# Mutational analysis of a modelled minibinder against elongation factor P

The target was elongation factor P from Sphingomonadaceae, or possibly one domain of it, and the binder was a 94-residue minibinder.

Target sequence: MLLALSLAAAAPPAFAVPGGEIGTLPTGRYQCERQDDATGLVSIRIPEGDFRVRASSSYAAEGKRGSYLLTGDHMVMTSGPFEGRAFRRASYGSLREIGSSGEPGKVRCVLGMRVMP

Starting binder sequence: QNPLLSPAAVNKAIAAILQELKPELFEAVRAQRKAENEDGDAEVDDDDVEKMVNSMLKGLAKILQSYYAENPGASLQVAVDFVKQYIEVIRQVQ

Folding the sequences together gives this model.
């Protein structure tokens, strides 16, 4: 009775890891802004929140380095000056900062034009 | 995991898995830092690497603990595979 076959182990179909497959973000400078109303048309730049995504799950901010972990569209800064900041990827190069329970915040960080190295 | 383990036992198993994989994560981060220095002779400060790794392990532990709280019957192999996948992404060549 292993119907079970697929059920028993919960046939970890998606592998049930947080958020899915681990990937990497497009590299470059992400510029952050806060949206102050429901329309999203009013935004205020937050330059101190900016960061540069580097290769291999790395980022730079405040002259220091950190790491991030992207699973599916969920990203969390796992070390460095922004450790603990989490985001949901809304589209290519667009991240919305989220709270610890996944609730969307007011901050969006957007990949700008590629800055020359 | 069979996972008739208590939450405390699961968290202890997560910690053990992370400690077992720590050397591999350390070397991946060290190699990444060395490649980012790219002037050939730049030193990689192993204390800085360990500090970064310890922060990453704390973050991984929280993510895994949350996962098993919502999926109490999931195999501990999920945690091993997840951490190994993360290490592999860190080792990626640009």
């Amino acid at each position: 009775m292993l119907l079970a076959l697929s059920l028993a182990a919960a046939a970890p179909p998606a592998f049930a890891v947080p958020g899915g497959e681990i990937g990497t973000l497009p590299t470059g400078r992400y510029q952050c802004e806060r949206q102050d109303d429901a329309t999203g048309l009013v935004s205020i730049r937050i330059p101190e929140g900016d960061f540069r995504v580097r290769a291999s799950s790395s980022y730079a901010a405040e002259g220091k380095r950190g790491s991030y972990l992207l699973t599916g569209d969920h990203m969390v800064m796992t070390s460095g000056p922004f450790e603990g900041r989490a985001f949901r990827r809304a589209s290519y190069g667009s991240l919305r900062e989220i709270g610890s329970s996944g609730e969307p915040g007011k901050v969006r960080c957007v990949l700008g034009m590629r800055v020359m190295p | 995991q069979n996972p008739l383990l208590s939450p405390a036992a699961v968290n202890k198993a997560i910690a053990a898995i992370l400690q077992e994989l720590k050397p591999e994560l350390f070397e991946a981060v060290r190699a990444q830092r060395k490649a980012e220095n790219e002037d050939g002779d730049a030193e990689v400060d192993d204390d800085d690497v360990e500090k970064m790794v310890n922060s990453m392990l704390k973050g991984l532990a929280k993510i895994l603990q949350s996962y098993y709280a919502e999926n109490p019957g999931a195999s501990l192999q999920v945690a091993v595979d997840f951490v190994k996948q993360y290490i592999e992404v860190i080792r990626q060549v640009q």

Elongation factor P helps ribosomes through stretches of consecutive prolines. No binding was measured for any design described here: structures and rankings alike were computed predictions.

## The site and the starting interface

The site combined exposed target strands (Arg54 to Ser58, Arg65 to Thr71) with loops around Ala16 to Ile22 and Thr78 to Glu83. It offered two arginines, Arg54 and Arg65, a greasy patch of Val17, Pro18, Ile22 and Leu69, and a polar edge of serines and threonines.

The binder met it with three helices. In the starting model, Gln32, Arg33 and Glu36 of helix 1 faced the arginine side. Met52, Ser55, Met56, Ile63 and Tyr67 ran along helix 2, and Phe82, Tyr86 and Val89 projected from helix 3. The starting design was the first incumbent, and each mutant was built from, and compared with, the incumbent of the moment.

## The proline loop, the arginine pair and the serine edge

The first mutant carried one mutation, tyrosine 67 to isoleucine, near the end of helix 2. It underperformed the incumbent in silico. Tyr67 had hydrogen-bonded to the backbone of target Ala16 and packed against Ala16, Val17 and Pro18, whereas Ile67 made no lasting contact. Isoleucine has neither a ring nor a hydroxyl, which probably explains the loss. The starting design remained the incumbent.

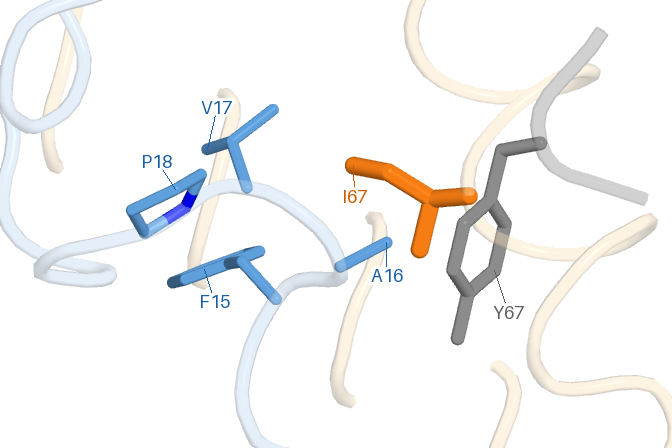
Tyrosine 67 to isoleucine beside target Ala16, Val17 and Pro18, with the old side chain in gray, the new one in orange and the target's residues in blue. Each close-up shows one of several predicted models, with close polar atoms joined by dashes; only those that persist from model to model count as bonds in the text.

The next mutant paired glutamate 36 to alanine, in helix 1, with phenylalanine 82 to tyrosine, in helix 3. The predicted effect was strongly negative, and the mutant was dropped. Glu36 had formed salt bridges with target Arg54 and Arg65 and a hydrogen bond with Ser58; Phe82 had filled the patch of Val17, Pro18, Ile22, Leu69 and Thr71. The model found no reliable bound arrangement for the mutant. Alanine's lack of charge may have contributed, but the two mutations could not be separated.

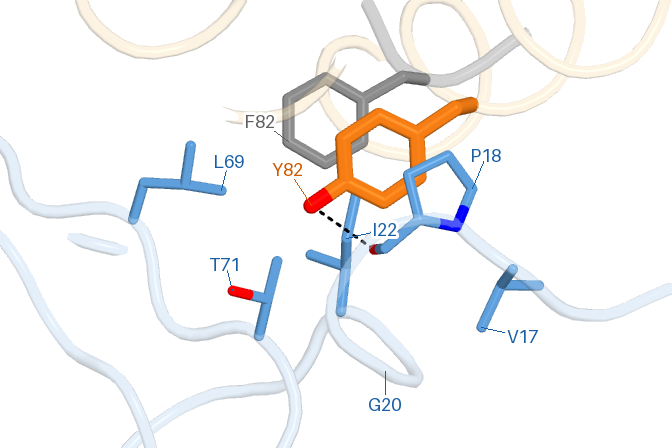
Phenylalanine 82 to tyrosine among target Val17, Pro18, Ile22, Leu69 and Thr71.

Glycine 40 to proline, in a loop, was then combined with serine 55 to lysine, in helix 2. This mutant underperformed by a wide margin in silico, and the incumbent stood. Gly40 had made no lasting contact with the target, while Ser55 had packed against target Ser79. With no dependable pose for the mutant, the contacts could not show which mutation did the harm.

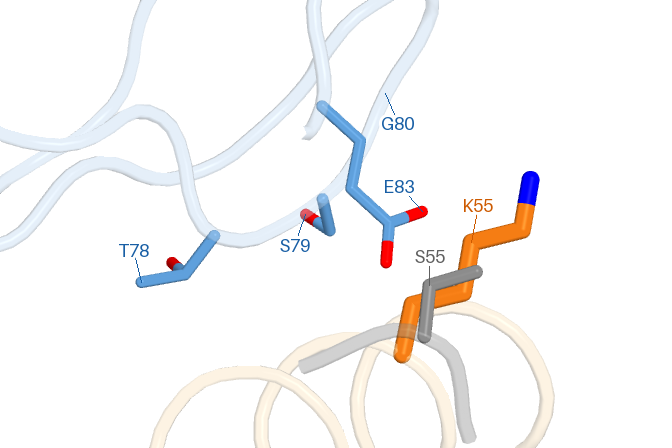
Serine 55 to lysine near target Thr78, Ser79 and Glu83.

## The end of helix 2 and its middle turns

Alanine 15 to proline, in helix 1, was joined to tyrosine 67 to tryptophan. The mutant outperformed the incumbent in silico and replaced it. Residue 15 touched nothing on the target before or after. Trp67 kept the packing on target Val17 and Pro18 but gave up the hydrogen bond and packing at Ala16. Tryptophan's larger aromatic surface may have suited this loop, though the contacts alone did not account for the gain, and the share owed to Pro15 was unknown.

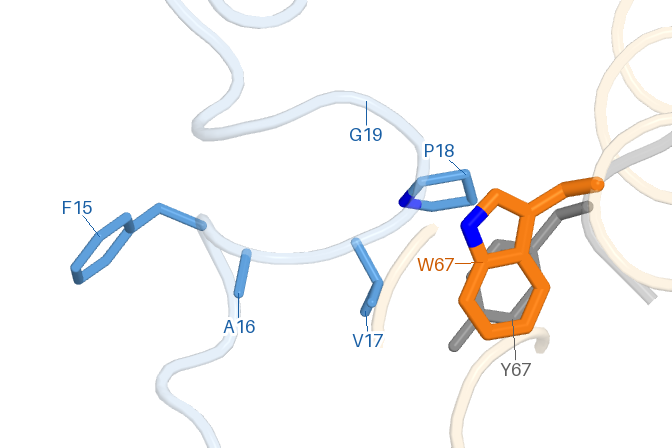
Tyrosine 67 to tryptophan at the target loop containing Ala16, Val17 and Pro18.

From this new incumbent, methionine 56 to arginine was combined with tryptophan 67 to tyrosine, which restored the original residue at 67. The predicted effect was strongly negative, and neither mutation was kept. Met56 had packed on target Ser67, and Trp67 on Val17 and Pro18. No trustworthy pose emerged. Arginine put a charge where an uncharged side chain had sat, a possible cause, but the pairing left this open.

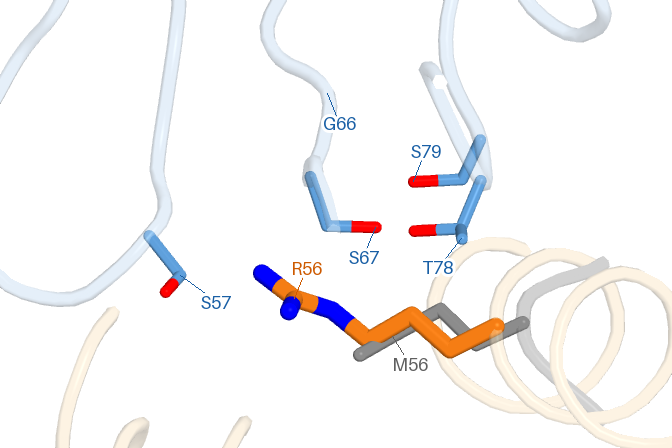
Methionine 56 to arginine, laid onto the earlier design's pose, near target Ser67, Thr78 and Ser79.

## Helix 3 and the arginine side

Isoleucine 90 to aspartate, in helix 3, was made alone. It underperformed the incumbent by a wide margin in silico and was rejected. Ile90 had only grazed target Ser56, while Asp90 packed on Ser56 and hydrogen-bonded to Ser57. Elsewhere, however, the binder's Gln32 lost its hydrogen bond to the Ser56 backbone, and Tyr86 lost its packing on Tyr68 and its hydrogen bond to Thr78. The new polar contacts apparently did not make up for those losses.

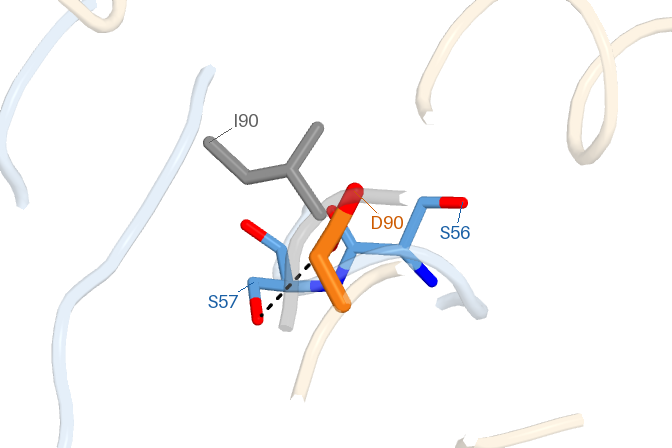
Isoleucine 90 to aspartate beside target Ser56 and Ser57.

Glutamate 36 to arginine was also tested alone. The predicted effect was strongly negative, and Glu36 was retained. The incumbent's Glu36 had bridged target Arg54 and Arg65; Arg36 kept no lasting contact. Like charges repel, which offers a simple explanation. The binder's Glu38 picked up a salt bridge with Arg54, but Met52 lost its packing on Gly66 and Ser67.

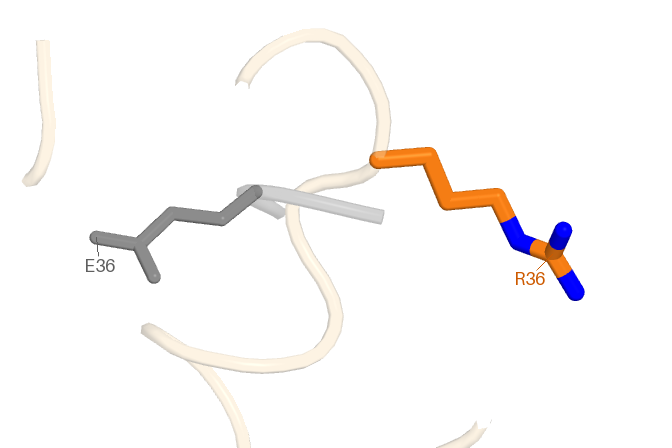
Glutamate 36 to arginine, with the old binder laid onto the new pose and no target residue close enough to be drawn.

Leucine 64 to phenylalanine, in helix 2, accompanied tyrosine 86 to phenylalanine, in helix 3. This mutant fell far short of the incumbent in silico and was discarded. Phe64 packed on target Val17, where Leu64 had only brushed Pro18. Phe86 still packed on Ile22 and Leu69 but lost Tyr86's hydrogen bonds to the Tyr68 backbone and to Thr78, as expected without a hydroxyl. That loss was the likelier cause, although the mutations were not tested apart.

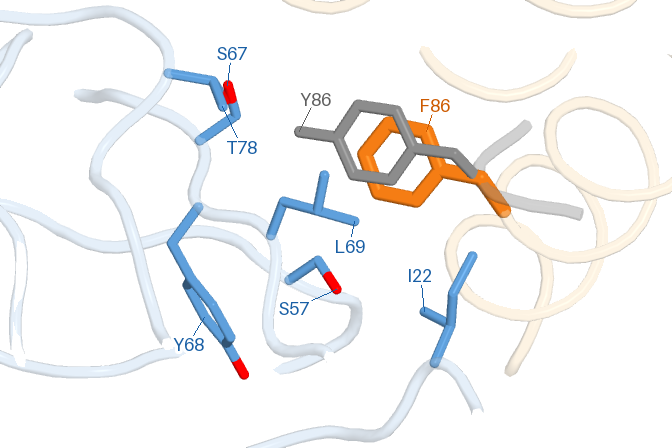
Tyrosine 86 to phenylalanine near target Ile22, Tyr68, Leu69 and Thr78.

Two neighbours in helix 1 changed next: glutamine 32 to tyrosine and glutamate 36 to glutamine. The mutant underperformed by a wide margin in silico, leaving the incumbent in place. Gln32 had hydrogen-bonded to the backbone of target Ser56, and Glu36 had bridged Arg54 and Arg65. The mutant had no dependable pose. Glutamine cannot supply the negative charge, a plausible part of the problem, but the effect of Tyr32 could not be isolated.

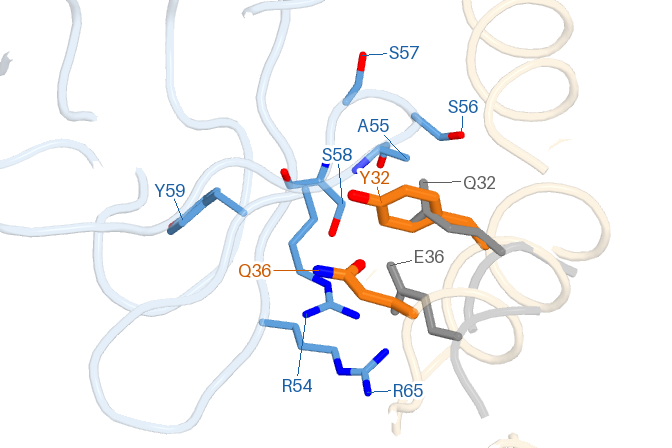
Glutamine 32 to tyrosine and glutamate 36 to glutamine, laid onto the earlier design's pose, near target Arg54, Ser56 and Arg65.

## The greasy patch and its polar border

Serine 55 to leucine was paired with phenylalanine 82 to tryptophan. The predicted effect was strongly negative, and both were abandoned. Leu55 still packed on target Ser79 but lost Ser55's hydrogen bond to Glu83, as a nonpolar side chain must. Trp82 kept most of Phe82's packing, lost Thr71 and gained a hydrogen bond to the Pro18 backbone. Hydrogen bonds from the binder's Gln32 and Tyr86 also disappeared. The contacts did not assign blame to either mutation.

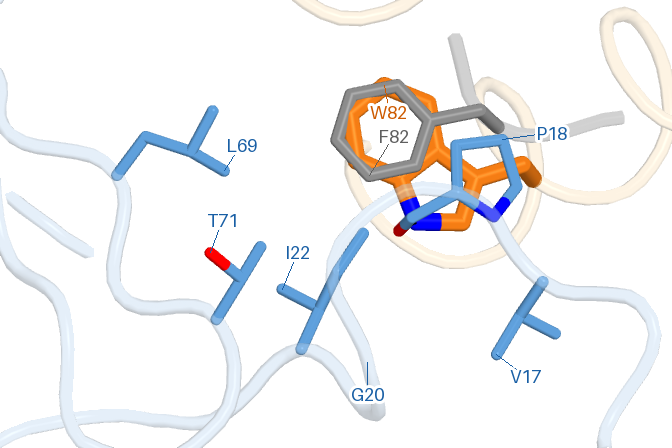
Phenylalanine 82 to tryptophan among target Val17, Pro18, Ile22, Leu69 and Thr71.

Methionine 56 to glutamine came together with phenylalanine 82 to tyrosine. Again the mutant underperformed the incumbent by a wide margin in silico and was not kept. Met56 had packed on target Ser67, and Phe82 on the greasy patch from Val17 to Thr71. Both replacements were more polar, which may have suited these packed positions poorly, but no reliable pose was available to test the idea.

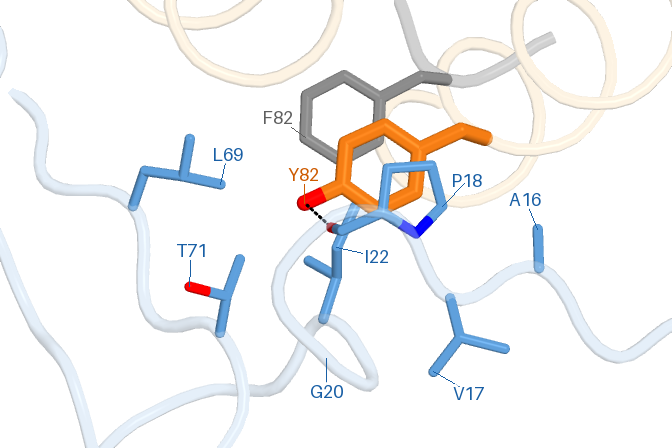
Phenylalanine 82 to tyrosine beside target Val17, Pro18, Ile22, Leu69 and Thr71.

## The outer faces of helices 1 and 3

Arginine 30 to lysine, in helix 1, was combined with valine 78 to isoleucine, in helix 3. The mutant outperformed the incumbent in silico and took its place. Residue 30 made no lasting contact in either form. Val78 had skimmed target Val17, and Ile78 skimmed Ala16, Val17 and Pro18. Isoleucine's slightly larger greasy side chain may have helped, but such light contacts explained little, and the contribution of Lys30 was not isolated.

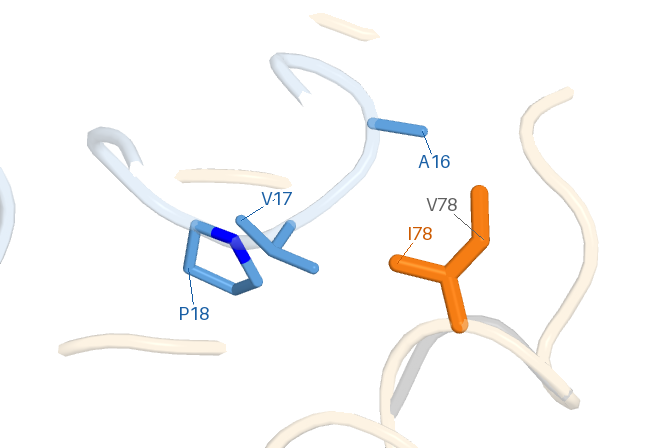
Valine 78 to isoleucine near target Ala16, Val17 and Pro18.

Asparagine 37 to glutamine, in the loop after helix 1, was a single mutation. It underperformed the incumbent in silico, so Asn37 was restored. Asn37 had only a glancing contact with target Arg65, which Gln37 lost, while the binder's Ile78 gained packing on Pro18. These small shifts did not clearly explain the result.

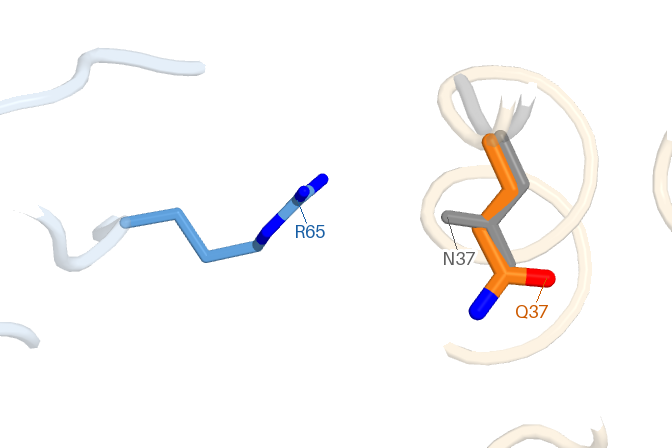
Asparagine 37 to glutamine near target Arg65.

Glutamate 36 to aspartate was introduced with leucine 60 to tyrosine, in helix 2. The predicted effect was strongly negative, and the incumbent was kept. Asp36 preserved the salt bridges with target Arg54 and Arg65 but lost the hydrogen bond to Ser58, perhaps because its side chain is shorter. Tyr60 packed on Leu69, which Leu60 had only grazed. Meanwhile, the binder's Ser55 lost its hydrogen bond to Glu83, and Met56 lost its contacts with Thr78. The cause could not be pinned to one mutation.

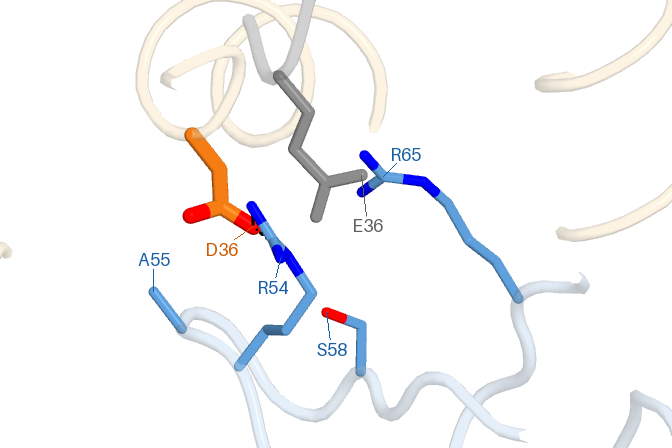
Glutamate 36 to aspartate near target Arg54, Ser58 and Arg65.

## Helix 2 over the Arg65 strand, and its surroundings

Two methionines of helix 2 were changed together: methionine 52 to leucine and methionine 56 to leucine. This mutant underperformed by a wide margin in silico and was set aside. Met52 had packed on target Gly66 and Ser67; Met56 had packed on Ser67 and Thr78 and shared a backbone hydrogen bond with Thr78. Leucine is also greasy, so loss of hydrophobic character was not an obvious cause, and the absence of a reliable pose left the result unexplained.

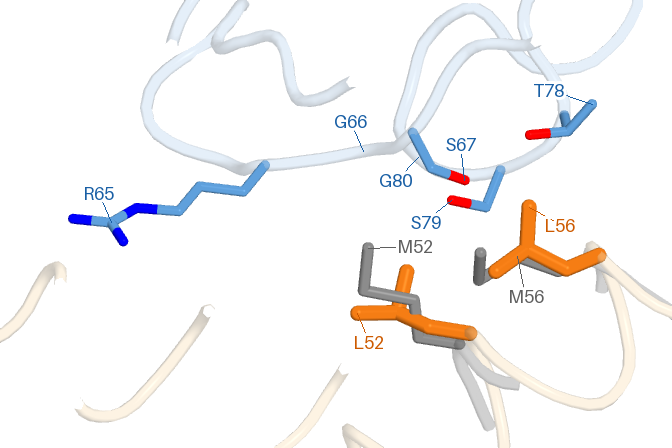
Methionines 52 and 56 to leucine near target Gly66, Ser67 and Thr78.

Isoleucine 78 to threonine and isoleucine 90 to leucine formed the next pair, both in helix 3. The predicted effect was strongly negative, and neither was carried forward. Thr78 packed on target Pro18, where Ile78 had merely skimmed the loop; Leu90 brushed Ser56 and Ser57, much as Ile90 had brushed Ser56. Nothing in these contacts explained so large a drop.

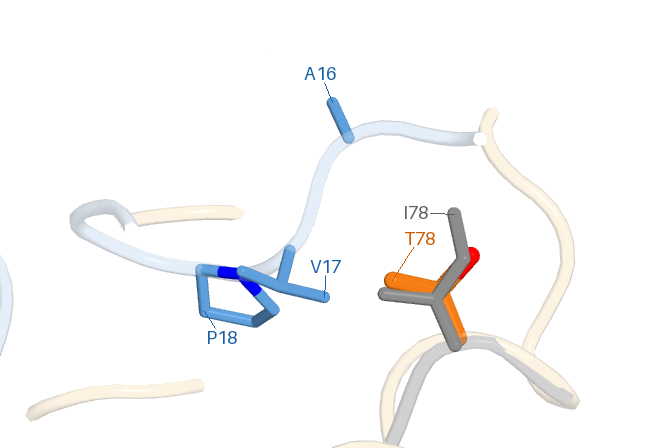
Isoleucine 78 to threonine near target Ala16, Val17 and Pro18.

Methionine 52 to glutamate was made alone. It outperformed the incumbent in silico and became the new one. Met52's packing on target Gly66 and Ser67 gave way to a salt bridge with Arg65, together with a hydrogen bond to, and packing on, Ser79. The binder's Gln32 also gained a hydrogen bond to Arg65, and Arg33 packed against it. A negative charge facing Arg65 was the probable source of the gain.

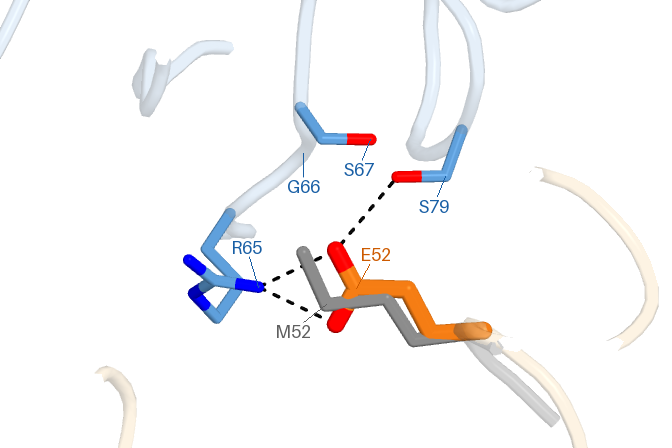
Methionine 52 to glutamate near target Arg65, Gly66, Ser67 and Ser79.

Isoleucine 78 to methionine, also a single mutation, performed about the same as the incumbent in silico and was not adopted. Ile78 had only grazed target Ala16, and Met78 made no lasting contact. Both side chains are greasy and uncharged, which fits the neutral prediction.

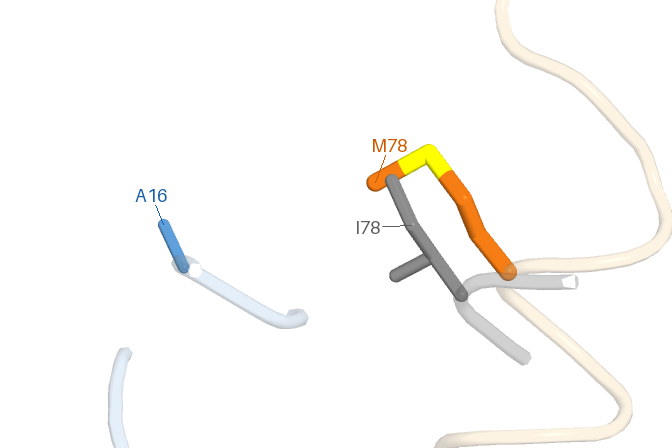
Isoleucine 78 to methionine near target Ala16.

Glutamate 52 to serine was combined with glutamine 92 to threonine, in the loop after helix 3. The mutant underperformed the incumbent in silico, and Glu52 stayed. Ser52 only grazed target Ser79 and lost the salt bridge with Arg65, as an uncharged residue would. Residue 92 kept its hydrogen bond to Ser56, made through its own backbone. The binder's Asn37 gained a hydrogen bond to Arg65, but Gln32 lost one. Losing the charge at 52 was the likelier cause, though Thr92 was not tested alone.

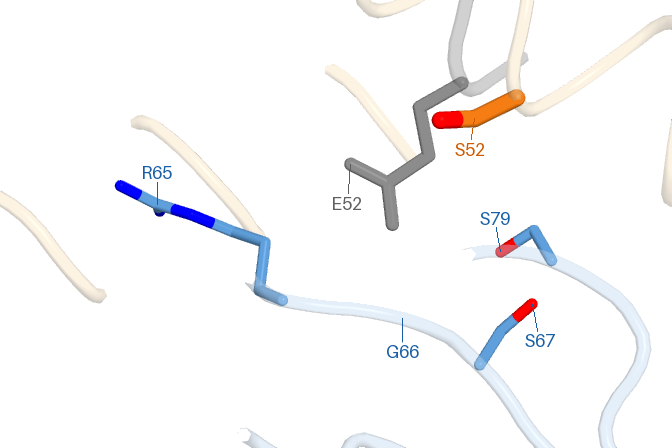
Glutamate 52 to serine near target Arg65, Ser67 and Ser79.

## The resulting design

The best design overall was the incumbent carrying proline 15, lysine 30, glutamate 52, tryptophan 67 and isoleucine 78. It outperformed the starting design by a wide margin in silico, with a confidently predicted interface.

Final binder sequence: QNPLLSPAAVNKAIPAILQELKPELFEAVKAQRKAENEDGDAEVDDDDVEKEVNSMLKGLAKILQSWYAENPGASLQIAVDFVKQYIEVIRQVQ

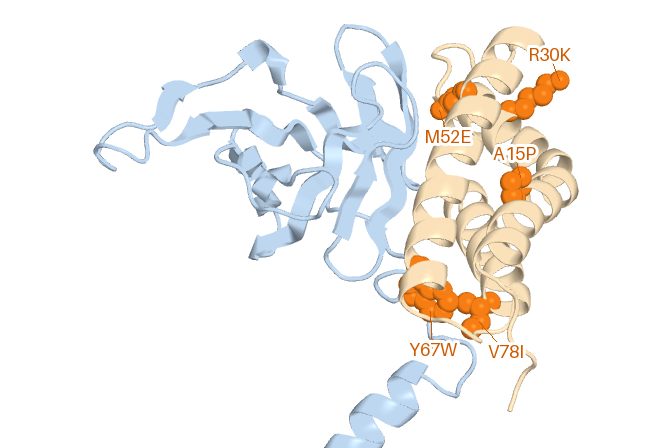
The whole final complex, with the target in pale blue, the binder in pale orange and the side chains that differ from the start as orange spheres.

## What this target wanted from a binder

The predictions favoured negative charge opposite target Arg54 and Arg65. Glutamate served best at binder positions 36 and 52. Arginine at 36 was strongly disfavoured on its own; alanine, glutamine and aspartate also fared badly there, but always beside a second mutation. At 52, glutamate alone improved on methionine, while serine and leucine were tried only in pairs.

Against the loop from Ala16 to Pro18, position 67 called for a large aromatic side chain. Tryptophan was the favoured choice, although it arrived with Pro15, and isoleucine was a poor substitute for tyrosine. Phe82 was best left to fill the greasy patch, and Tyr86 to combine packing with hydrogen bonds, with the reservation that their replacements were all tested in pairs. Position 78 tolerated isoleucine or methionine equally; threonine did poorly there in a pair.

Along the polar edge, the predictions favoured keeping Gln32, Ser55 and Met56, again on evidence from paired mutations only. Single mutations supported keeping Asn37 and avoiding aspartate at 90, even though Asp90 gained contacts of its own. A new local contact was therefore weak evidence of improvement unless the rest of the interface held.